# Substitutions in a minibinder against ADP-ribosylation/crystallin J1

The target is ADP-ribosylation/crystallin J1 from Actinomycetes.

Target sequence: MTTLTLWRPTGPKELDLVRSSGWRRWPPRLPDQPIFYPVLNEDYAIMIARDWNVPASGTGYVTRFEVDAGFAARYPVRQAGGDSILELWVPAEELEEFNDHIVGLIEVVHEFR

Starting binder sequence: MKYEKAVEKIREYFKDVPNFMADLVESDKGTMYVAVRIDLGVMTFRVDGNKVELVEIEGISDEYVNIVMSILQSQ

In silico complex, binder last:
Amino acid sequence: MTTLTLWRPTGPKELDLVRSSGWRRWPPRLPDQPIFYPVLNEDYAIMIARDWNVPASGTGYVTRFEVDAGFAARYPVRQAGGDSILELWVPAEELEEFNDHIVGLIEVVHEFR
Amino acid sequence: MKYEKAVEKIREYFKDVPNFMADLVESDKGTMYVAVRIDLGVMTFRVDGNKVELVEIEGISDEYVNIVMSILQSQ
Repeated sequence: MTTLTLWRPTGPKELDLVRSSGWRRWPPRLPDQPIFYPVLNEDYAIMIARDWNVPASGTGYVTRFEVDAGFAARYPVRQAGGDSILELWVPAEELEEFNDHIVGLIEVVHEFR
Repeated sequence: MKYEKAVEKIREYFKDVPNFMADLVESDKGTMYVAVRIDLGVMTFRVDGNKVELVEIEGISDEYVNIVMSILQSQ
């Protein structure tokens, strides 16, 4: 099995829900969050956690997880400007299926205050 | 598709804005979105025939939202 490594910057509230899932699943999206945005570059995730999540919620986390690469191929990699600003756009309606293809655990790899 | 042409117009309008990204996204349920990312900001519109609804906004100026809404509604 080949996997794709993804990162997600997040705050304490979302992380609590991930923890409650046993570190296996991202929570369902709210109605005003129609797309889930995992990123393909750790430095991009660090920038978001530090510059966005810390000001917004006091603490920023960078998580890392693996997804089955065959499944992930359905989502084009989207790039905004620089070579390291890469993300997938997962519609909220597909997030439960996306969760089913996560391999192993979602891990916290950085924390910022 | 008319929203594919609208996305092309959005990309042309914002061609000189750094860290810009826009695309049309279709879910496996057939729901269509136009999503726009600028830096860490996002605006997302649900699009259906002639209807355009802003469903997500964070970190994007009202001016940019109004421009994109206008382009989407003129299709």

All structures and binding outcomes here are computed predictions, not measurements.

## p.Ala22Met and p.Leu40Thr

In the prediction, this candidate seems to bind far less strongly than the starting binder, which remains the working design. Binder Ala22 originally grazes target Trp89, while Leu40 rests against target Ile48 and Trp52. The candidate cannot be placed reliably, so added bulk at 22 and lost hydrophobic surface at 40 are only possible causes.

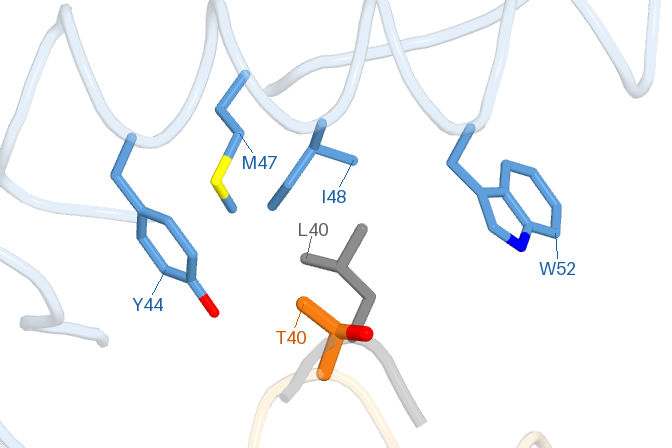
Binder p.Leu40Thr, with the old side chain gray, the new one orange, and target Tyr44, Met47, Ile48 and Trp52 blue. These views use one predicted model apiece and draw its polar contacts as dashes; some don't hold up in repeat predictions, and the text doesn't count them.

## p.Asp28His and p.Arg37Ala

The predicted verdict on this pair is strongly destabilizing for binding. Binder Asp28 hydrogen-bonds to target Glu94 through the backbone, and Arg37 forms a salt bridge with target Glu87 while touching Tyr37 and Trp89. Alanine cannot supply that bridge, a plausible loss, although no dependable complex emerges to confirm it.

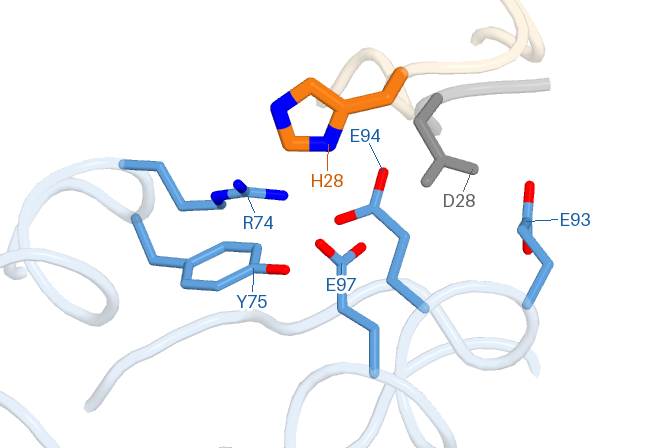
Binder p.Asp28His near target Glu93, Glu94 and Glu97.

## p.Glu56Leu and p.Glu58Gly

This candidate's affinity is estimated to be far below that of the working design. In the binder's fourth strand, Glu56 originally meets target Asp32 and Pro34, and Glu58 meets target Trp52. The new arrangement is uncertain, but leucine gives up a polar tip, and glycine may loosen the strand.

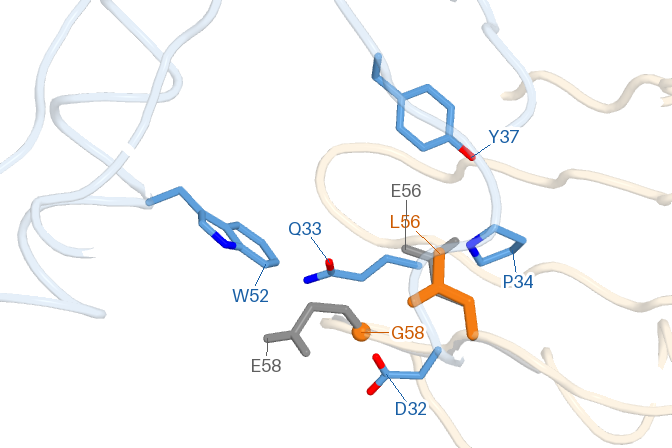
Binder p.Glu56Leu and p.Glu58Gly, overlaid on the working design's pose, with target Asp32, Pro34, Tyr37 and Trp52.

## p.Asp23Leu and p.Asp28Pro

Bearing these substitutions, the binder is expected to bind much less strongly, and its position becomes uncertain. Leucine cannot keep the salt bridge from binder Asp23 to target Arg78. Proline restricts the backbone and might distort the loop that hydrogen-bonds to target Glu94.

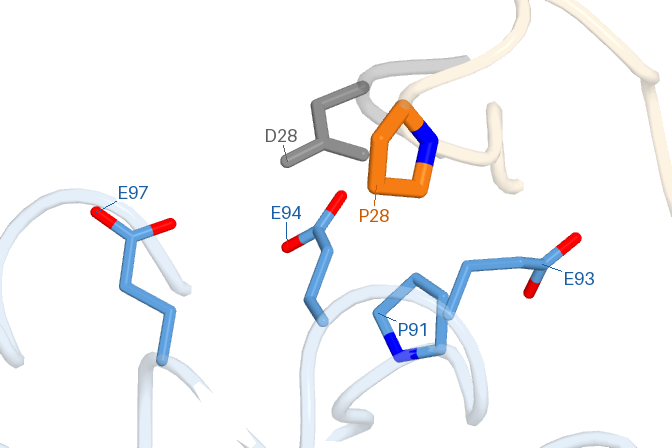
Binder p.Asp28Pro, overlaid on the working design's pose, with target Pro91, Glu93, Glu94 and Glu97.

## p.Ser27Gly and p.Lys29Phe

Modeled together, these substitutions appear to impair binding severely. Binder Ser27 originally lies against target Pro91 and Glu93, and binder Lys29 also touches that glutamate. No trustworthy complex results, but a more flexible strand end and an aromatic ring replacing a positive charge may both suit this acidic patch poorly.

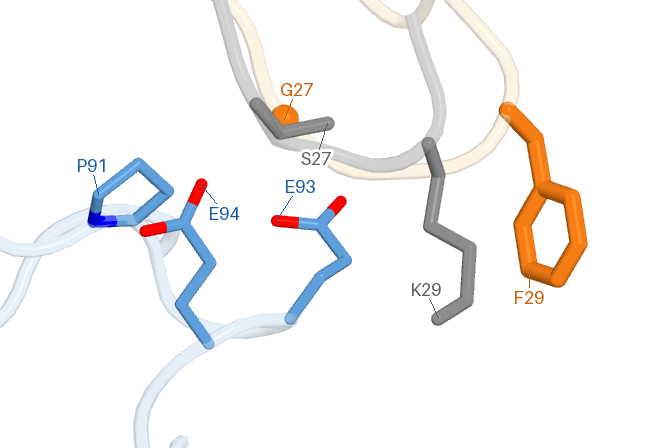
Binder p.Ser27Gly and p.Lys29Phe beside target Pro91, Glu93 and Glu94.

## p.Ala22Tyr and p.Asp28Lys

Predicted binding after this pair is, tentatively, much reduced. Binder Asp28 sits near the like charges of target Glu94 and Glu97, so lysine might seem attractive, yet the candidate finds no convincing placement. Both large replacements for binder Ala22 now accompany steep losses, suggesting limited room there.

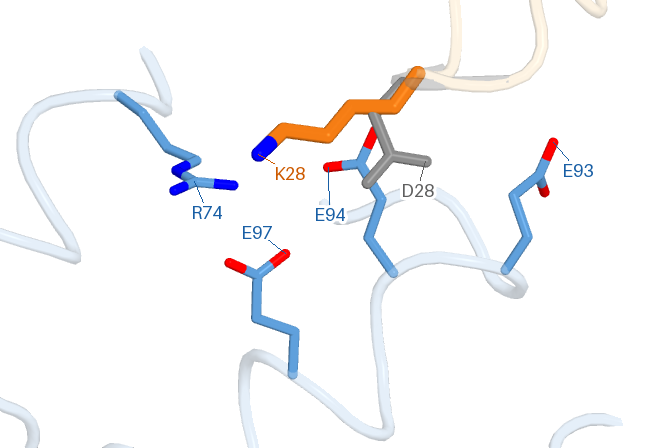
Binder p.Asp28Lys with target Arg74, Glu93, Glu94 and Glu97.

## p.Thr31Arg and p.Val55Lys

This candidate seems, as modeled, to bind more strongly than the working design, and both substitutions are carried forward. In the binder's second strand, Arg31 replaces threonine's hydrogen bond to target Glu93 with a salt bridge. Binder Lys55 keeps valine's contact with target Pro34. Added positive charge may suit this largely acidic site, but neither substitution can be credited alone.

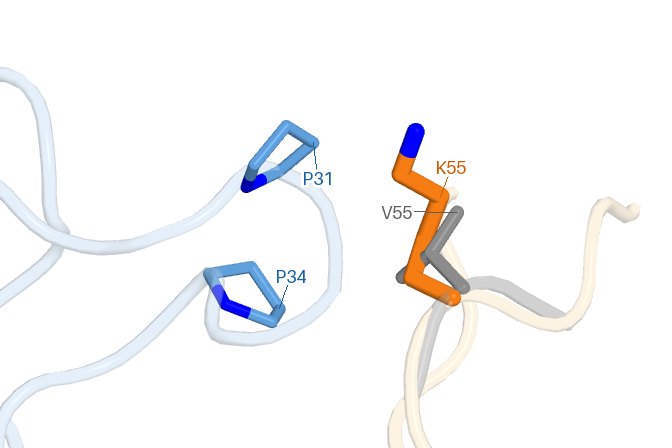
Binder p.Val55Lys beside target Pro31 and Pro34.

## p.Phe20Leu and p.Asp28Asn

The computed verdict here is stabilizing for binding, and both substitutions join the working design. Binder Asn28 preserves the backbone hydrogen bond to target Glu94 while removing a negative charge near Glu94 and Glu97, which may relieve repulsion. Earlier replacements also removed that charge, but differed in shape and accompanying substitution. Binder Leu20 only brushes target Ala80, where phenylalanine also brushed Gln79.

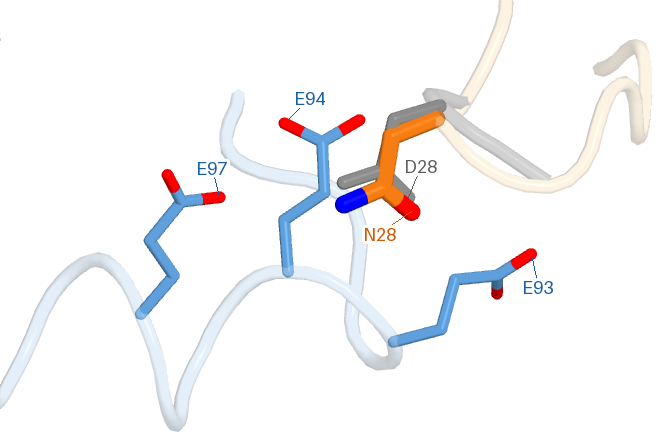
Binder p.Asp28Asn near target Glu93, Glu94 and Glu97.

## p.Asn28Met and p.Thr44Met

Affinity with these two methionines is estimated to be far lower than the working design's. Binder Met28 retains the contacts with target Glu94, while Met44, in the third strand, reaches beyond target Pro34 to Ile35 and Tyr37. However, binder Arg37 and Val42 lose contact with target Tyr37, and binder Asp23 loses its packing against target Arg78. The longer side chain at 44 may displace its neighbors.

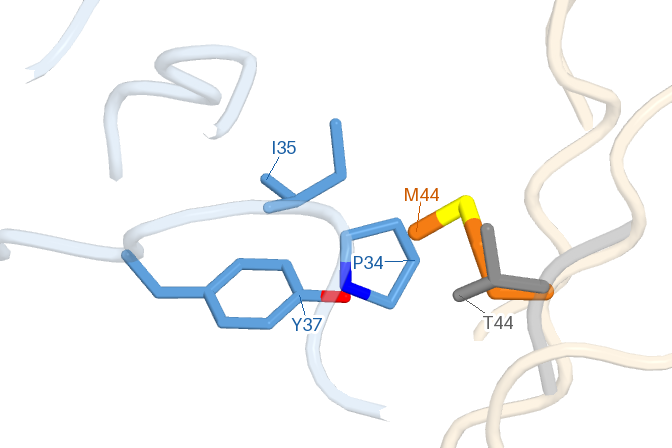
Binder p.Thr44Met with target Pro34, Ile35 and Tyr37.

## p.Met21Ala and p.Asp39Gly

With these substitutions, the binder is predicted to bind with roughly unchanged strength, and neither is kept. Binder Met21 spans target Arg78, Gln79, Ala80, Glu87 and Trp89, whereas alanine reaches only Ala80 and Trp89. Binder Gly39 gives up a faint contact with target Tyr44. Other adjustments may compensate: binder Asn19 shifts from target Ile85 to Gly81, and binder Tyr33 settles against target Glu93.

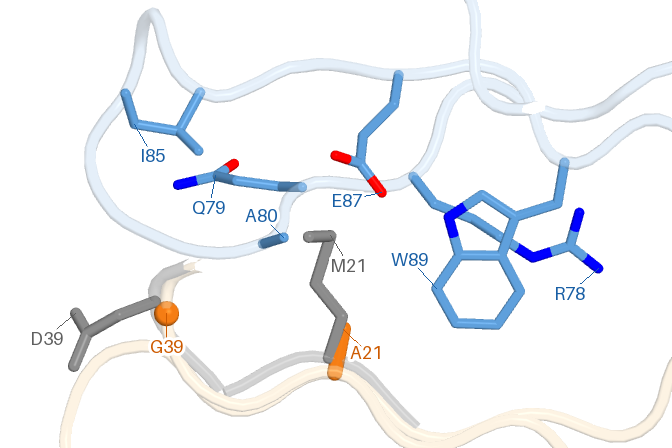
Binder p.Met21Ala and p.Asp39Gly with target Arg78, Gln79, Ala80, Ile85, Glu87 and Trp89.

## p.Thr44Ala and p.Tyr64Asp

When modeled, this pair appears to enhance binding, and both substitutions are retained. Where threonine pressed against target Pro34, binder Ala44 only skims Pro34, Ile35 and Tyr37. Binder Glu56 gains a hydrogen bond to target Tyr37, perhaps because alanine leaves room. Binder Arg37 shifts its packing from target Tyr37 and Trp89 to Glu87, and binder Asp23 loses packing against target Arg78. Position 64, in the binder's second helix, makes no consistent target contact before or after, though it could contribute indirectly.

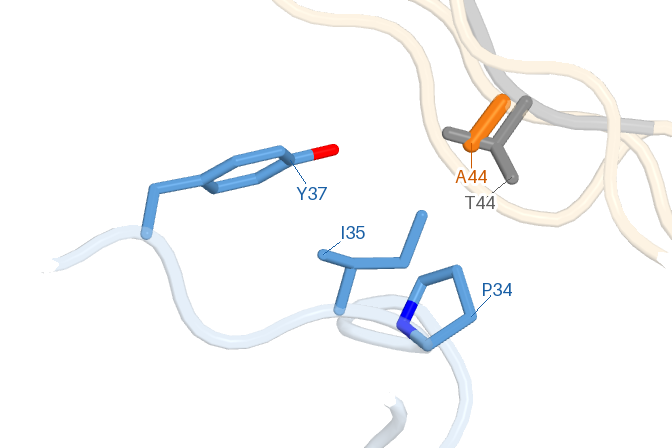
Binder p.Thr44Ala with target Pro34, Ile35 and Tyr37.

## p.Met21Ala and p.Asp62Glu

Computed binding after this pair is tentatively unchanged, so the working design stands. Binder Ala21 again keeps only target Ala80 and Trp89 from methionine's broad footprint, and binder Asn19 and Tyr33 adjust as before. Neither acid at binder position 62 engages the target steadily. Methionine's extra contacts therefore look dispensable.

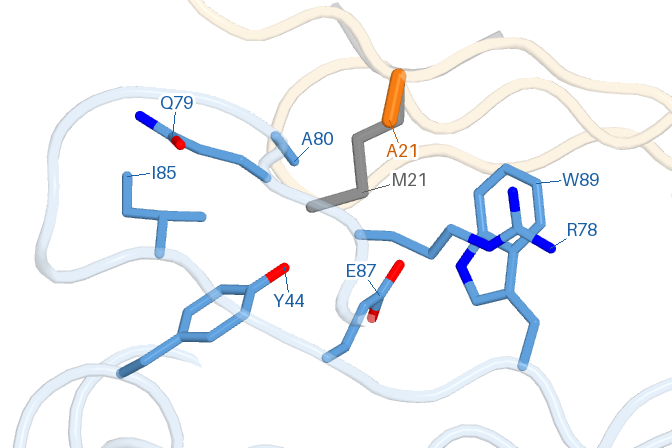
Binder p.Met21Ala with target Arg78, Gln79, Ala80, Ile85, Glu87 and Trp89.

## p.Glu26Pro and p.Glu56Arg

It seems from the prediction that this candidate binds far less strongly than the working design. Binder Arg56 keeps contact with target Pro34 and gains a salt bridge to Asp32, but forfeits the hydrogen bond to Tyr37. Binder Pro26, like glutamate, scarcely meets target Pro91 and Glu94. The lost bond or strain from proline in the first strand could explain the decline.

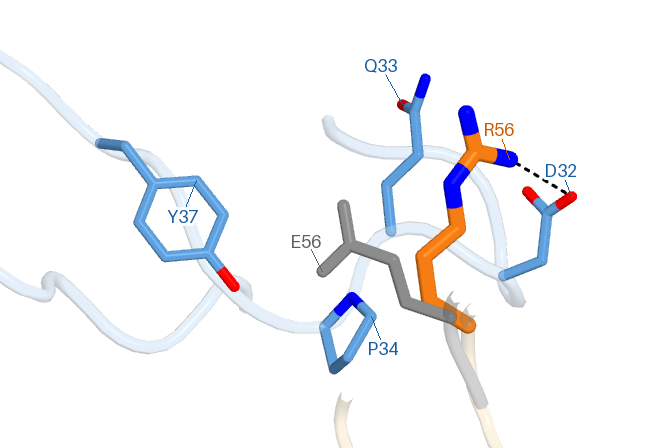
Binder p.Glu56Arg near target Asp32, Gln33, Pro34 and Tyr37.

## p.Arg31Thr and p.Glu56Gln

The predicted verdict on this pair is about neutral for binding, and it is not adopted. Binder Gln56 preserves glutamate's contact with target Pro34 and hydrogen bond to Tyr37. Binder Thr31 returns from a salt bridge to a hydrogen bond with target Glu93. Neither charge looks essential, although gains may mask a cost: binder Leu24 makes a backbone hydrogen bond to target Arg78, and binder Leu40 meets target Asp51 and Trp52.

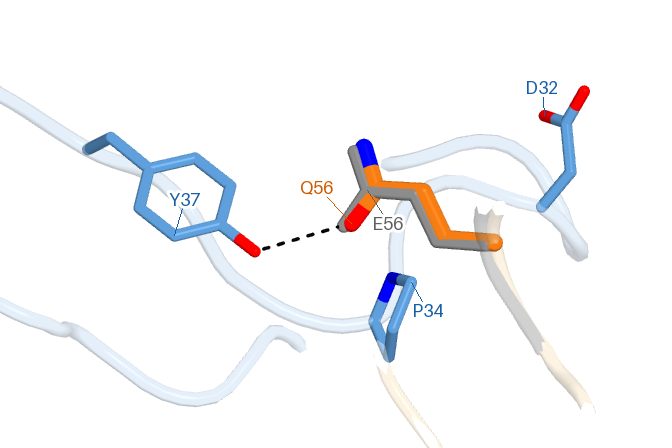
Binder p.Glu56Gln near target Asp32, Pro34 and Tyr37.

## p.Val25Glu and p.Glu56Phe

The estimated affinity of this candidate falls far below the working design's, with no reliable binding geometry. Binder Val25 covers target Trp89 and Pro91, a nonpolar surface where burying glutamate is probably costly. Phenylalanine also cannot reproduce the hydrogen bond from binder Glu56 to target Tyr37.

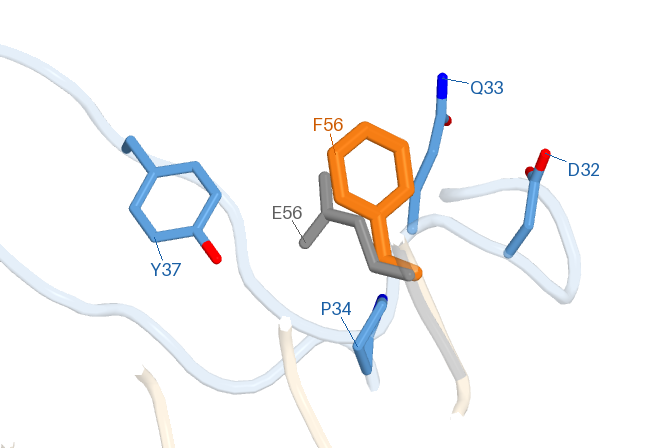
Binder p.Glu56Phe, overlaid on the working design's pose, with target Asp32, Gln33, Pro34 and Tyr37.

## p.Met21Tyr and p.Ala35Tyr

Carrying these two tyrosines, the binder is expected to bind much more weakly. Binder Met21 and Ala35 both touch target Trp89, from the first and second strands. Two large rings may overcrowd that tryptophan, though the complex is too uncertain to show it.

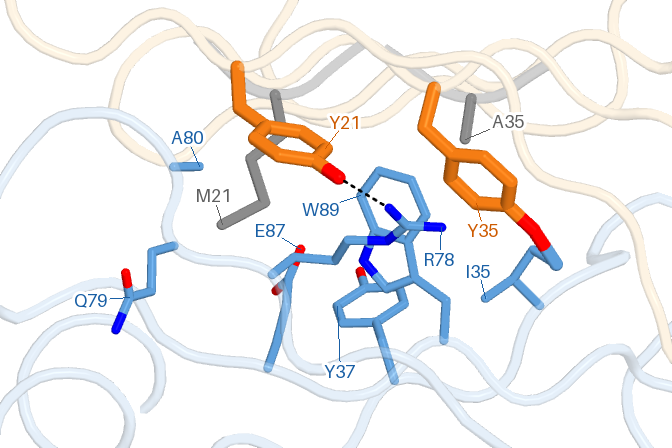
Binder p.Met21Tyr and p.Ala35Tyr with target Tyr37, Arg78, Ala80, Glu87 and Trp89.

## p.Val25Glu and p.Tyr33Arg

In the model, this pair appears to impair binding greatly, leaving no well-defined complex. Binder Tyr33 lies against target Pro34 and hydrogen-bonds to Glu93, a dual role that arginine may fill poorly. Replacing binder Val25 with glutamate again accompanies a steep loss, consistent with a nonpolar preference over target Trp89 and Pro91.

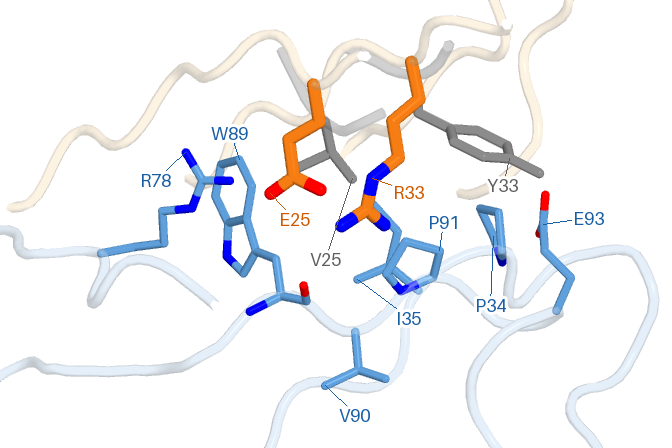
Binder p.Val25Glu and p.Tyr33Arg, overlaid on the working design's pose, with target Pro34, Trp89, Pro91 and Glu93.

## p.Arg31Gly and p.Ala44Pro

Binding after these substitutions is tentatively predicted to be much reduced. Binder Gly31 trades the salt bridge to target Glu93 for a glancing contact. Binder Pro44 sits more firmly against target Pro34 than alanine does, while binder Glu56 loses its hold on target Pro34 and Tyr37. Glycine and proline both tend to destabilize strands, so either could disturb the binding face.

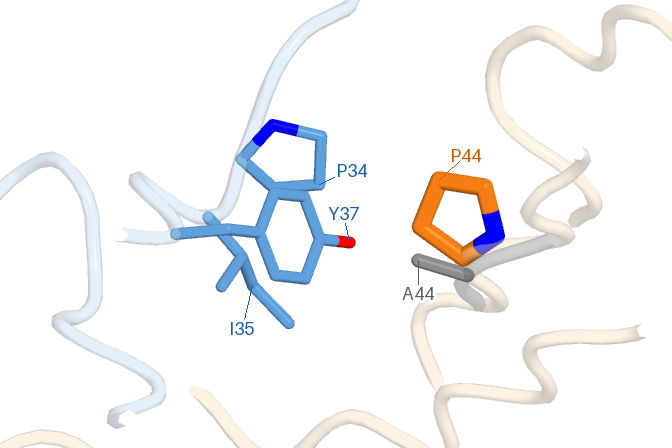
Binder p.Ala44Pro with target Pro34, Ile35 and Tyr37.

## The resulting design

The best design overall carries p.Phe20Leu, p.Asp28Asn, p.Thr31Arg, p.Thr44Ala, p.Val55Lys and p.Tyr64Asp. Its predicted binding is far better than the starting binder's, and its interface is modeled with confidence.

Final binder sequence: MKYEKAVEKIREYFKDVPNLMADLVESNKGRMYVAVRIDLGVMAFRVDGNKVELKEIEGISDEDVNIVMSILQSQ

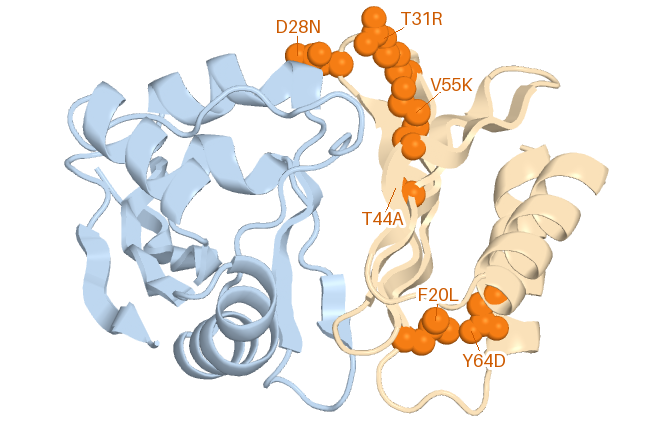
The whole final complex, with the target pale blue, the binder pale orange and side chains that differ from the start as orange spheres.

## What the target favors

Because substitutions come in pairs, preferences at single positions remain inferences. The predictions favor a binder sheet that covers target Trp89 with compact nonpolar side chains, Val25 and Ala35, while position 21 accepts methionine or alanine. Around this center, binder Asp23 and Arg37 pair with target Arg78 and Glu87, binder Tyr33 links target Pro34 and Glu93, and binder Glu58 rests against target Trp52.

Near target Glu93, Glu94 and Glu97, the favored binder has a neutral, polar Asn28 and a hydrogen-bond donor, arginine or threonine, at 31. Near target Pro34 and Tyr37, it has a small Ala44, Lys55, and glutamate or glutamine at 56 to bond with the tyrosine.

The predictions argue against bulk at binder positions 22, 35 and 44, negative charge at 25, loss of the salt bridges at 23 and 37, and glycine or proline introduced into the strands.